How does a protein grip a patch that is greasy in the middle and charged around the rim? This site on a DUF5615 domain-containing protein from the Bacteroidota/Chlorobiota group sets hydrophobic helix residues among lysines and carboxylates, which are costly to bury without partners. The binder is a nanobody of 119 residues.

Target sequence: MKILLDENLPKKLKADFGTEHEVKTVRDMGWLGKKNGEILGLIVFNGFDYFVTIDKNLRFQQNLDRIELKIFLLLAKNNRRETLQVLVEKIKERIQEGNLQKLNEIS

Starting nanobody: QVQLVESGGGLVQAGGSLRLSCAASGYTFSIEGLGWYRQAPGKERELVAGINIVRGRIYYADSVKGRFTISRDNAKNTVYLQMNSLKPEDTAVYYCAAVLRGDPDKTYWGQGTQVTVSS

Folding the sequences together gives this model.
Amino acid sequence: MKILLDENLPKKLKADFGTEHEVKTVRDMGWLGKKNGEILGLIVFNGFDYFVTIDKNLRFQQNLDRIELKIFLLLAKNNRRETLQVLVEKIKERIQEGNLQKLNEIS
Amino acid sequence: QVQLVESGGGLVQAGGSLRLSCAASGYTFSIEGLGWYRQAPGKERELVAGINIVRGRIYYADSVKGRFTISRDNAKNTVYLQMNSLKPEDTAVYYCAAVLRGDPDKTYWGQGTQVTVSS
């Protein structure tokens, strides 16, 4: 599966997904400052399956609702890797189970 | 390093059809996705339809779903947009676009082809 991490997540979190998923950050993709309409096409053309964020107020959620992208919203006290690592394991379990909504809150 | 050339635009009456073609050349074996944007005068460029080649996923904008069909030929480097039941609001310059696996922050654009739908 191909996973996009939001820009506010720690880069080292990519390793916590293991090797069975392809993980990129918004920064890795060079998409900081891209307009929302442009980001939609970039997500579609790059074939992302999942988007992971900690921000409940997604700046381009209307565009994301128009594609088959599943969203994981991390409910955490901070964005430090050690806090988020536990939630990443839960994401991996939820992906394996395959019982996902459009928006999936992870706590 | 990838070149995209659109063709097939023109003037058509409402309710009519057009087929756009986009030929990709150059460094094409690393193409991850291909598709079509359009831009009407005074508006932002918008995604119309796209294909991710590696996963085979297809996207259509809601405004064209059921009327437009994106496809590829057996060569894998040509993408088509079959546009049926055209409306005046489909009038725009249509751009082919591509993204490469090794350069994910860059969209490669064609020069565009004009589609004009008269009432």

All structures and binding outcomes here are computed estimates, and none has been measured. Numbering is sequential along each chain and follows no antibody scheme. Replacements are always in the binder, and each mutant is made from the template, the best design so far.

E32Q/G35L alters CDR1, where E32 rests against target N46 and G35 grazes target F45. Is predicted binding up, down or flat? Down, and sharply. The mutant has no reliable pose, so contacts cannot explain the loss, though leucine may not fit where glycine sits.

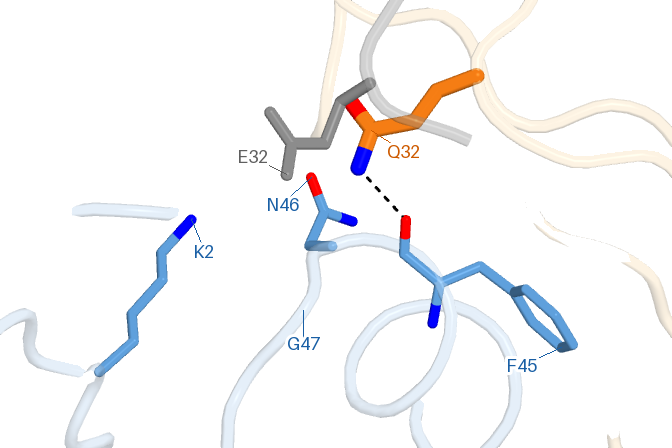
E32Q near target K2, F45, N46 and G47, with the old side chain gray, the new one orange and target residues blue. Throughout, dashed lines are the polar contacts of just the one model drawn; the discussion ignores those that don't recur across predictions.

G33H/Y59G replaces a CDR1 glycine brushing target F45 and a CDR2 tyrosine that touches target V44 and I67 and hydrogen-bonds to R66. Is binding impaired? Yes, severely, in the prediction. No convincing complex forms; crowding by histidine and loss of the tyrosine ring are both plausible causes.

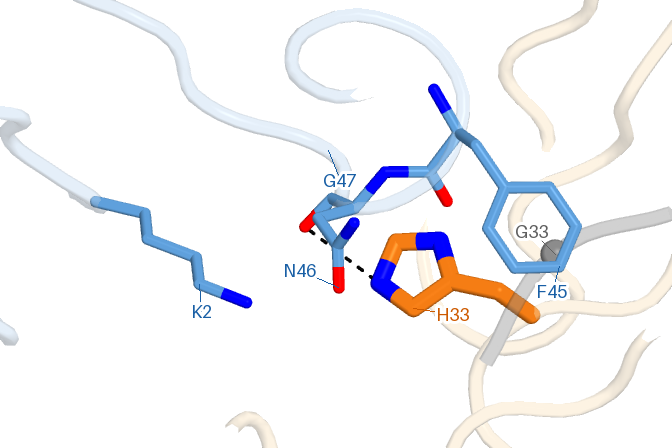
G33H beside target F45, N46 and G47.

G35Y/N52R/R55S/D105E spans all three CDRs. G35 borders target F45; N52, R55 and D105 hydrogen-bond to target F45, G47 and K34, respectively; and R55 pairs with target D49. True or false: this mutant strengthens binding? False; predicted binding gets far weaker. With no dependable pose, blame could lie with added bulk or broken polar contacts.

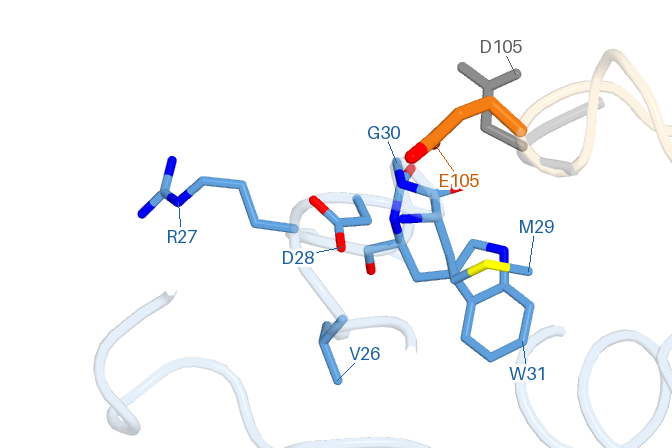
D105E laid onto the template's pose, near target M29, G30 and W31.

R55Q/D105L removes two charges: R55 forms a salt bridge with target D49, and D105 lies against target G30. Does binding survive intact? Yes, it is predicted to, and the template stays. Q55 keeps the hydrogen bond to the target's G47 backbone, while L105 meets target M29. The salt bridge seems dispensable here, unless leucine compensates for it.

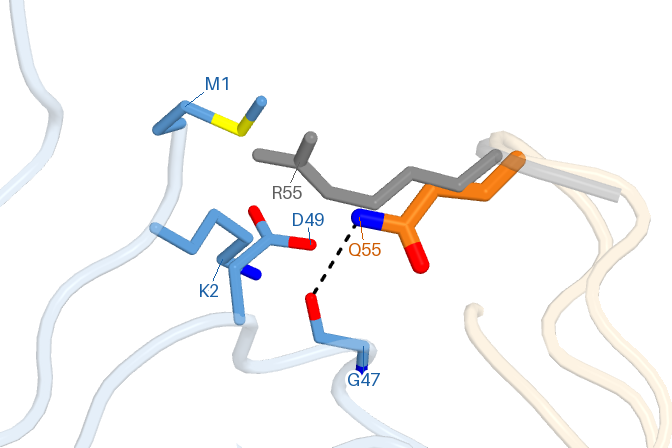
R55Q with target K2, G47 and D49.

In G56S/V99I/R101K/P104D, G56 and R101 have no lasting partners, while in CDR3 V99 touches target F45 and P104 touches target M29 and W31. Does this compromise binding? No, its modelled binding matches the template, which is kept. I99 reaches target N46 as well and D104 pairs with target K24, but hydrogen bonds to target W31 and R66 disappear, perhaps cancelling the gains.

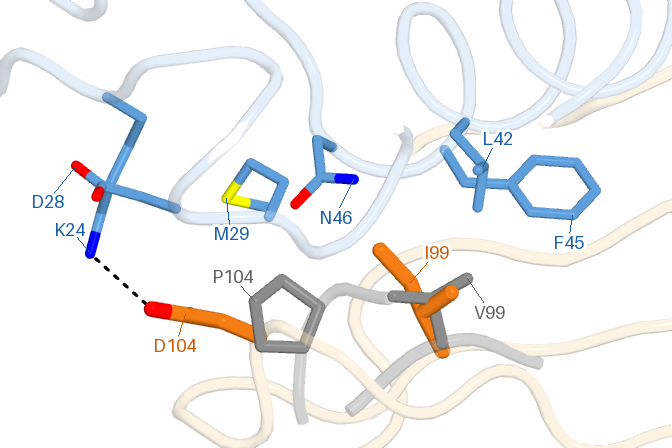
P104D and V99I with target K24, M29, F45 and N46.

Y59F/P104V takes the hydroxyl from the tyrosine bonded to target R66 and replaces the proline against target M29. Would this be a stronger or weaker candidate? Neither; it is predicted to be equivalent and is not adopted. F59 still meets target V44, and V104 makes only glancing contacts, suggesting that neither old residue's hydrogen bond is essential.

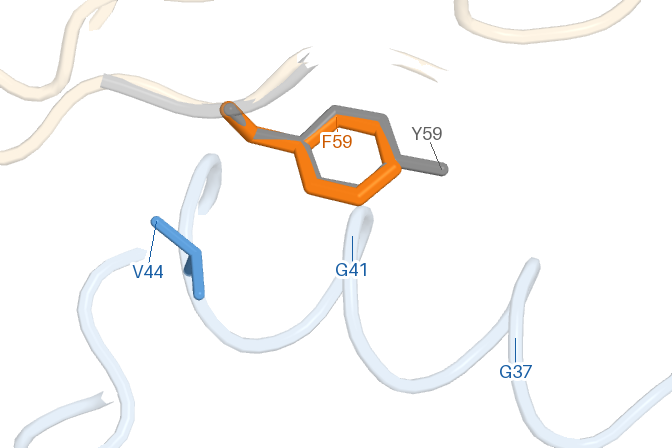
Y59F near target G41 and V44, with the old binder laid onto the new pose.

L34G/G50Y/R57Y/Y59F changes two residues skimming target F45, the arginine paired with target D49 and the tyrosine on target V44. Does predicted binding rise, fall or hold? It falls steeply, and no trustworthy pose emerges. Since Y59F is tolerated in the previous mutant, suspicion rests on the other replacements.

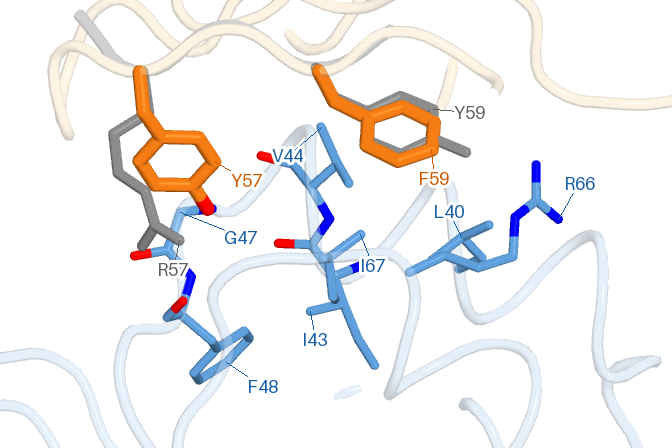
R57Y and Y59F laid onto the template's pose, near target V44, F48, R66 and I67.

G33S/D105F replaces the glycine brushing target F45 and the aspartate touching target G30 and K34. Is binding impaired? Not at all; it is predicted to be enhanced, and this mutant becomes the template. S33 presses against target F45 and hydrogen-bonds to its backbone, while F105 settles among target K2, E22, K24 and F48. The ring probably suits both its aromatic neighbor and the hydrocarbon stems of the charged ones, although neither replacement is tested alone. The pose also shifts: binder L47 gains target L42, and binder N52 moves its hydrogen bond to the target's V44 backbone.

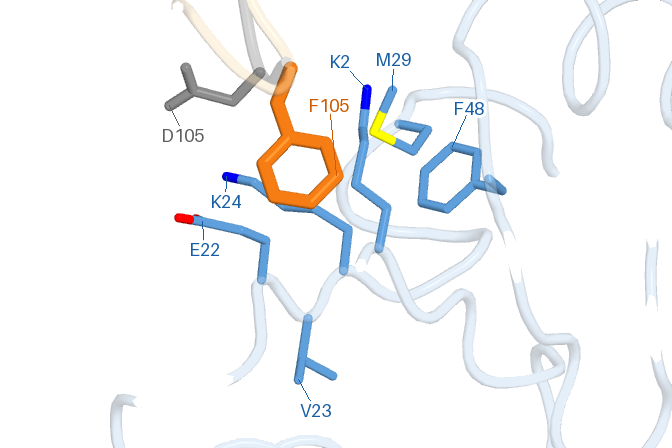
D105F among target K2, E22, K24 and F48, with the old binder laid onto the new pose.

L34R/P104D replaces a leucine that scarcely reaches target F45 and a proline now resting on target E22. True or false: it strengthens binding? False; predicted binding is essentially unchanged, and the template stands. R34 remains marginal and D104 forms a salt bridge with target K24, which may only repay the cost of taking those charges from water.

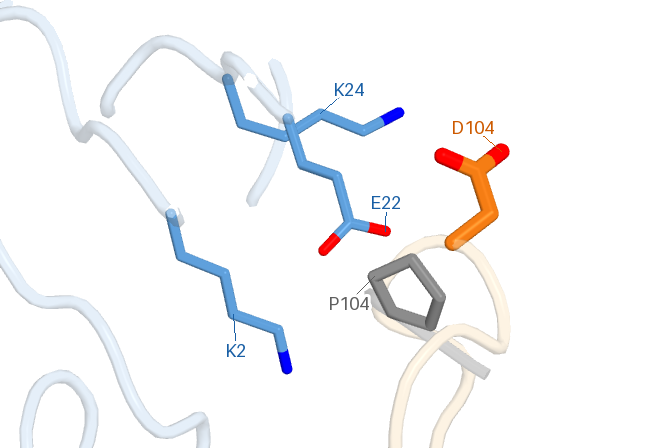
P104D with target K2, E22 and K24.

Y59V/V99T shrinks the tyrosine now over target G41 and makes the valine against target F45 and N46 polar. Does binding come through intact? Yes, by prediction, though the template is not displaced. V59 covers target G41 and V44, and binder E32 pairs with target K2, but T99 and binder A97 ease off target F45. It looks like an even trade.

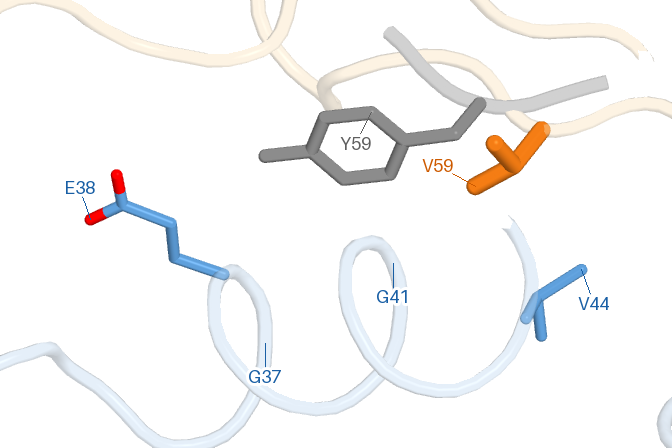
Y59V with target G37, E38, G41 and V44.

F29D/Y59V again shortens the tyrosine over target G41 and replaces a CDR1 phenylalanine with no steady target contact. Does it compromise binding? No, it is a predicted improvement, and both replacements carry forward. V59 again covers target G41 and V44, binder E32 pairs with target K2, and binder L47 gains target G41. D29 finds no steady partner, so the contacts do not clearly explain why this pairing fares better.

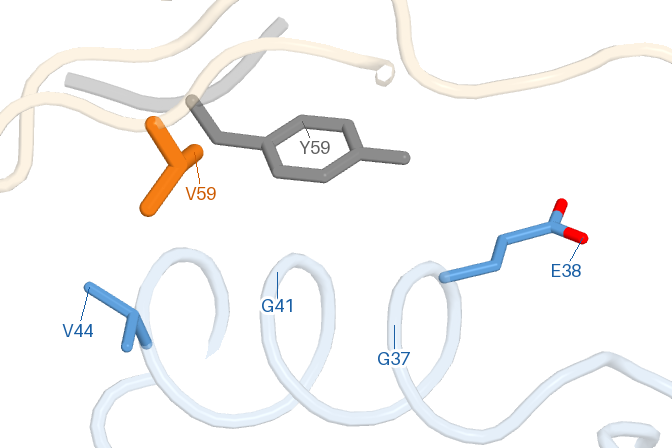
Y59V beside target G41 and V44.

In L34R/I51V/V99T/P104D, L34 and I51 graze target F45, V99 leans on it, and P104 touches target E22. Is this a stronger or weaker candidate? Stronger, the prediction suggests, and it becomes the template. R34, V51 and T99 touch the target only lightly, D104 pairs with target K24, binder N52 returns to the target's F45 backbone, and binder R57 settles against target E68. Three of these replacements appear in earlier neutral mutants, so the gain may reflect I51V, the combination or the changed template.

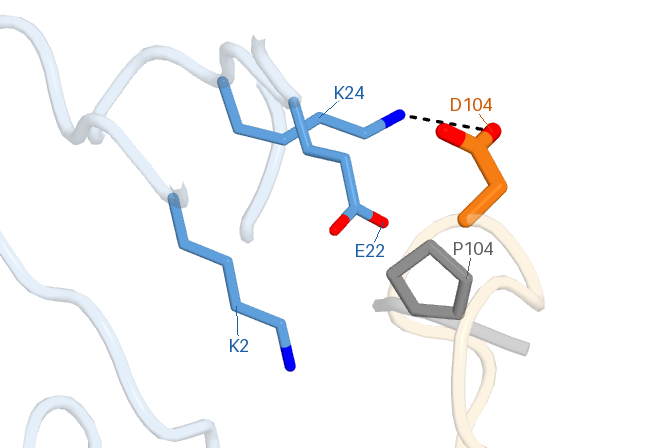
P104D beside target K2, E22 and K24.

R57H/F105S replaces the arginine on target V44 and E68 and the ring nestled among target K2, E22, K24, M29 and F48. Up, down or flat? Predicted binding is far down. H57 keeps its neighbors but loses the salt bridge to target E68, and S105 merely brushes target K24. Binder D104 switches to target K2, close to the like charge of target E22. Lost ring packing and disturbed charge pairing probably both contribute.

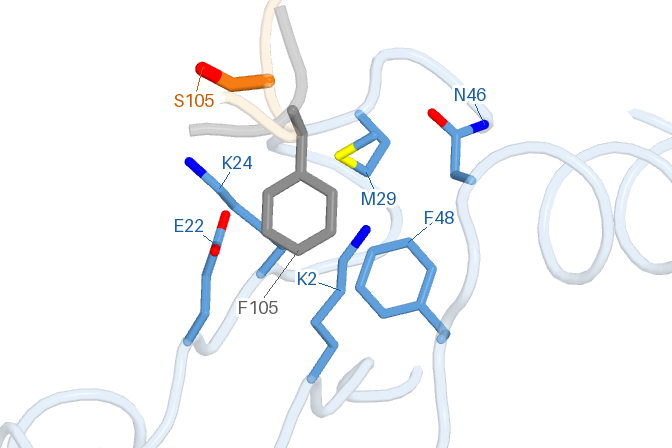
F105S with target K2, E22, K24, M29 and F48.

R55K/A97L changes the arginine that bonds to target G47 and D49, and an alanine just reaching target F45. Is binding impaired? Yes, heavily, as modelled. K55 keeps the salt bridge but loses the backbone hydrogen bond that glutamine preserves. L97 presses on target F45, while binder E44 loses its salt bridge to target K34. The missing hydrogen bond may matter, or leucine may wedge the surfaces apart.

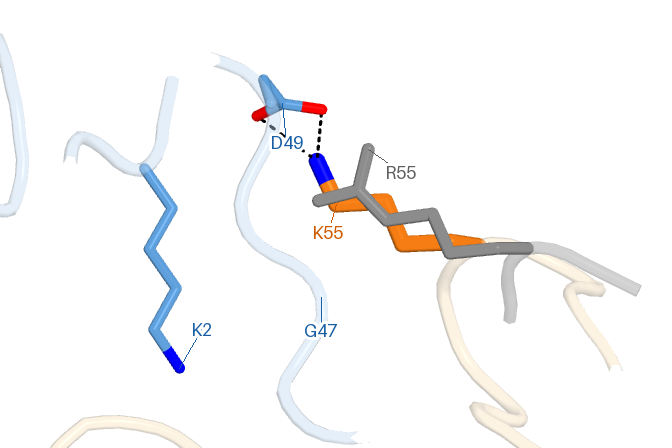
R55K with target K2, G47 and D49.

S33A/G102K removes the hydroxyl from the serine bonded to target F45 and replaces a glycine skimming target E22. True or false: binding strengthens? False; it is predicted to weaken. A33 still touches target F45 but makes no hydrogen bond, and K102 remains peripheral. The lost bond is the likelier cause, though lysine could also restrict the loop.

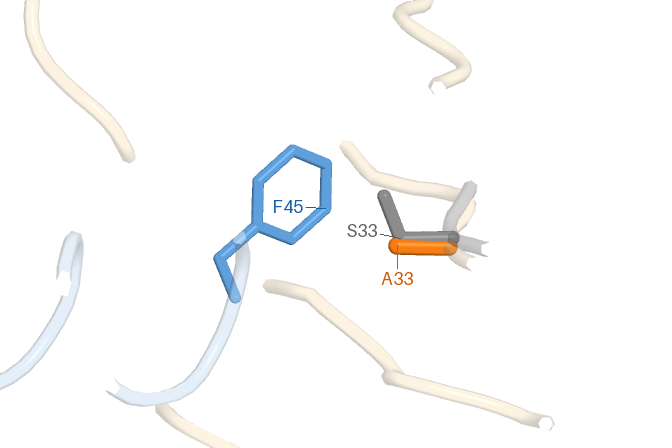
S33A beside target F45.

G50E/G102I replaces glycines lightly touching target F45 and E22, respectively. Does binding survive intact? No, it is expected to weaken greatly. No credible pose is found, but a carboxylate forced against the hydrophobic patch would be a reasonable explanation.

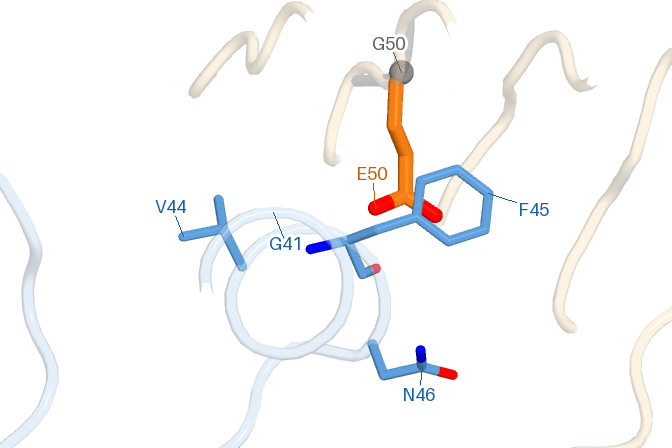
G50E laid onto the template's pose, near target G41, V44 and F45.

G35V/R55V/R57Y/F105N alters a glycine beside target F45, the arginines paired with target D49 and E68, and the ring against target F48. Does it compromise binding? Yes, drastically, according to the prediction. The binder cannot be placed reliably, and so many simultaneous changes leave the cause unresolved.

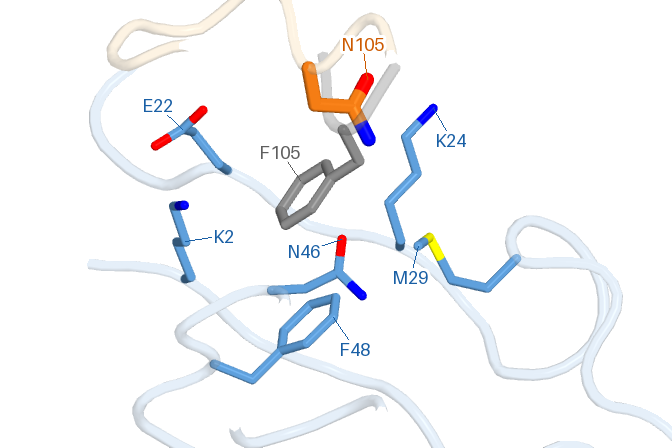
F105N laid onto the template's pose, near target K2, E22, K24 and F48.

S33N/F105M replaces the serine bonded to target F45 and the ring lying among target K2, K24 and F48. Would it be a stronger or weaker candidate? Much weaker, it seems from the modelling, which yields no settled pose. Asparagine may be too large, and flexible methionine may be a poor substitute for a flat ring.

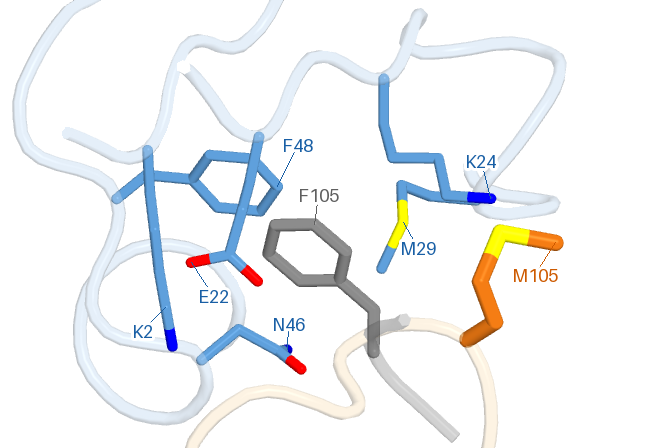
F105M laid onto the template's pose, near target K2, E22, K24 and F48.

The best design overall carries F29D/G33S/L34R/I51V/Y59V/V99T/P104D/D105F. It is predicted to bind far better than the start, with a confidently modelled interface.

Final nanobody: QVQLVESGGGLVQAGGSLRLSCAASGYTDSIESRGWYRQAPGKERELVAGVNIVRGRIVYADSVKGRFTISRDNAKNTVYLQMNSLKPEDTAVYYCAATLRGDDFKTYWGQGTQVTVSS

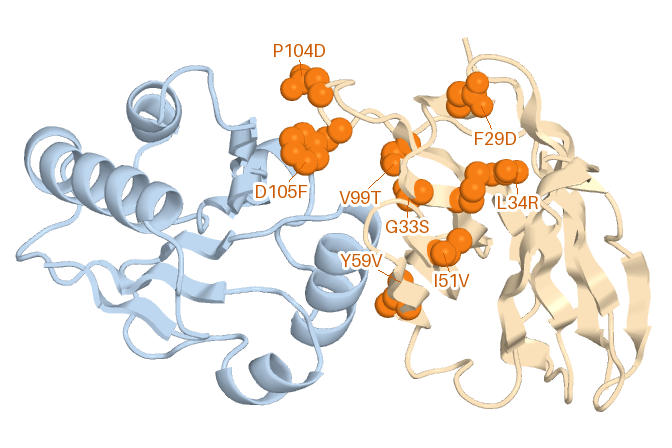
The whole final complex, with the target pale blue, the binder pale orange and side chains that differ from the start as orange spheres.

What, then, does this target want? The predictions favor a close fit around its F45, with the binder's framework Y37 and L47 supplying hydrophobic surface, and small, polar S33 and N52 bonding to that residue's backbone. They favor phenylalanine at binder position 105, against target M29, F48 and the nearby charged side chains, while valine suffices at binder position 59, over target G41 and V44.

Around the rim, the favored design offers complementary charges: binder E32, E44 and D104 meet target K2, K34 and K24, and binder R55 and R57 meet target D49 and E68. An added salt bridge does not guarantee a predicted gain, however, and at binder position 55 the hydrogen bond to the target backbone may count for more than the charge.

The predictions argue against bulk close to target F45. Every mutant that enlarges binder G35, G50 or A97, or puts something larger than serine at position 33, fares far worse, as does every one that gives up F105. Each of those changes comes with other replacements, so these are recurring patterns whose individual causes remain inferred.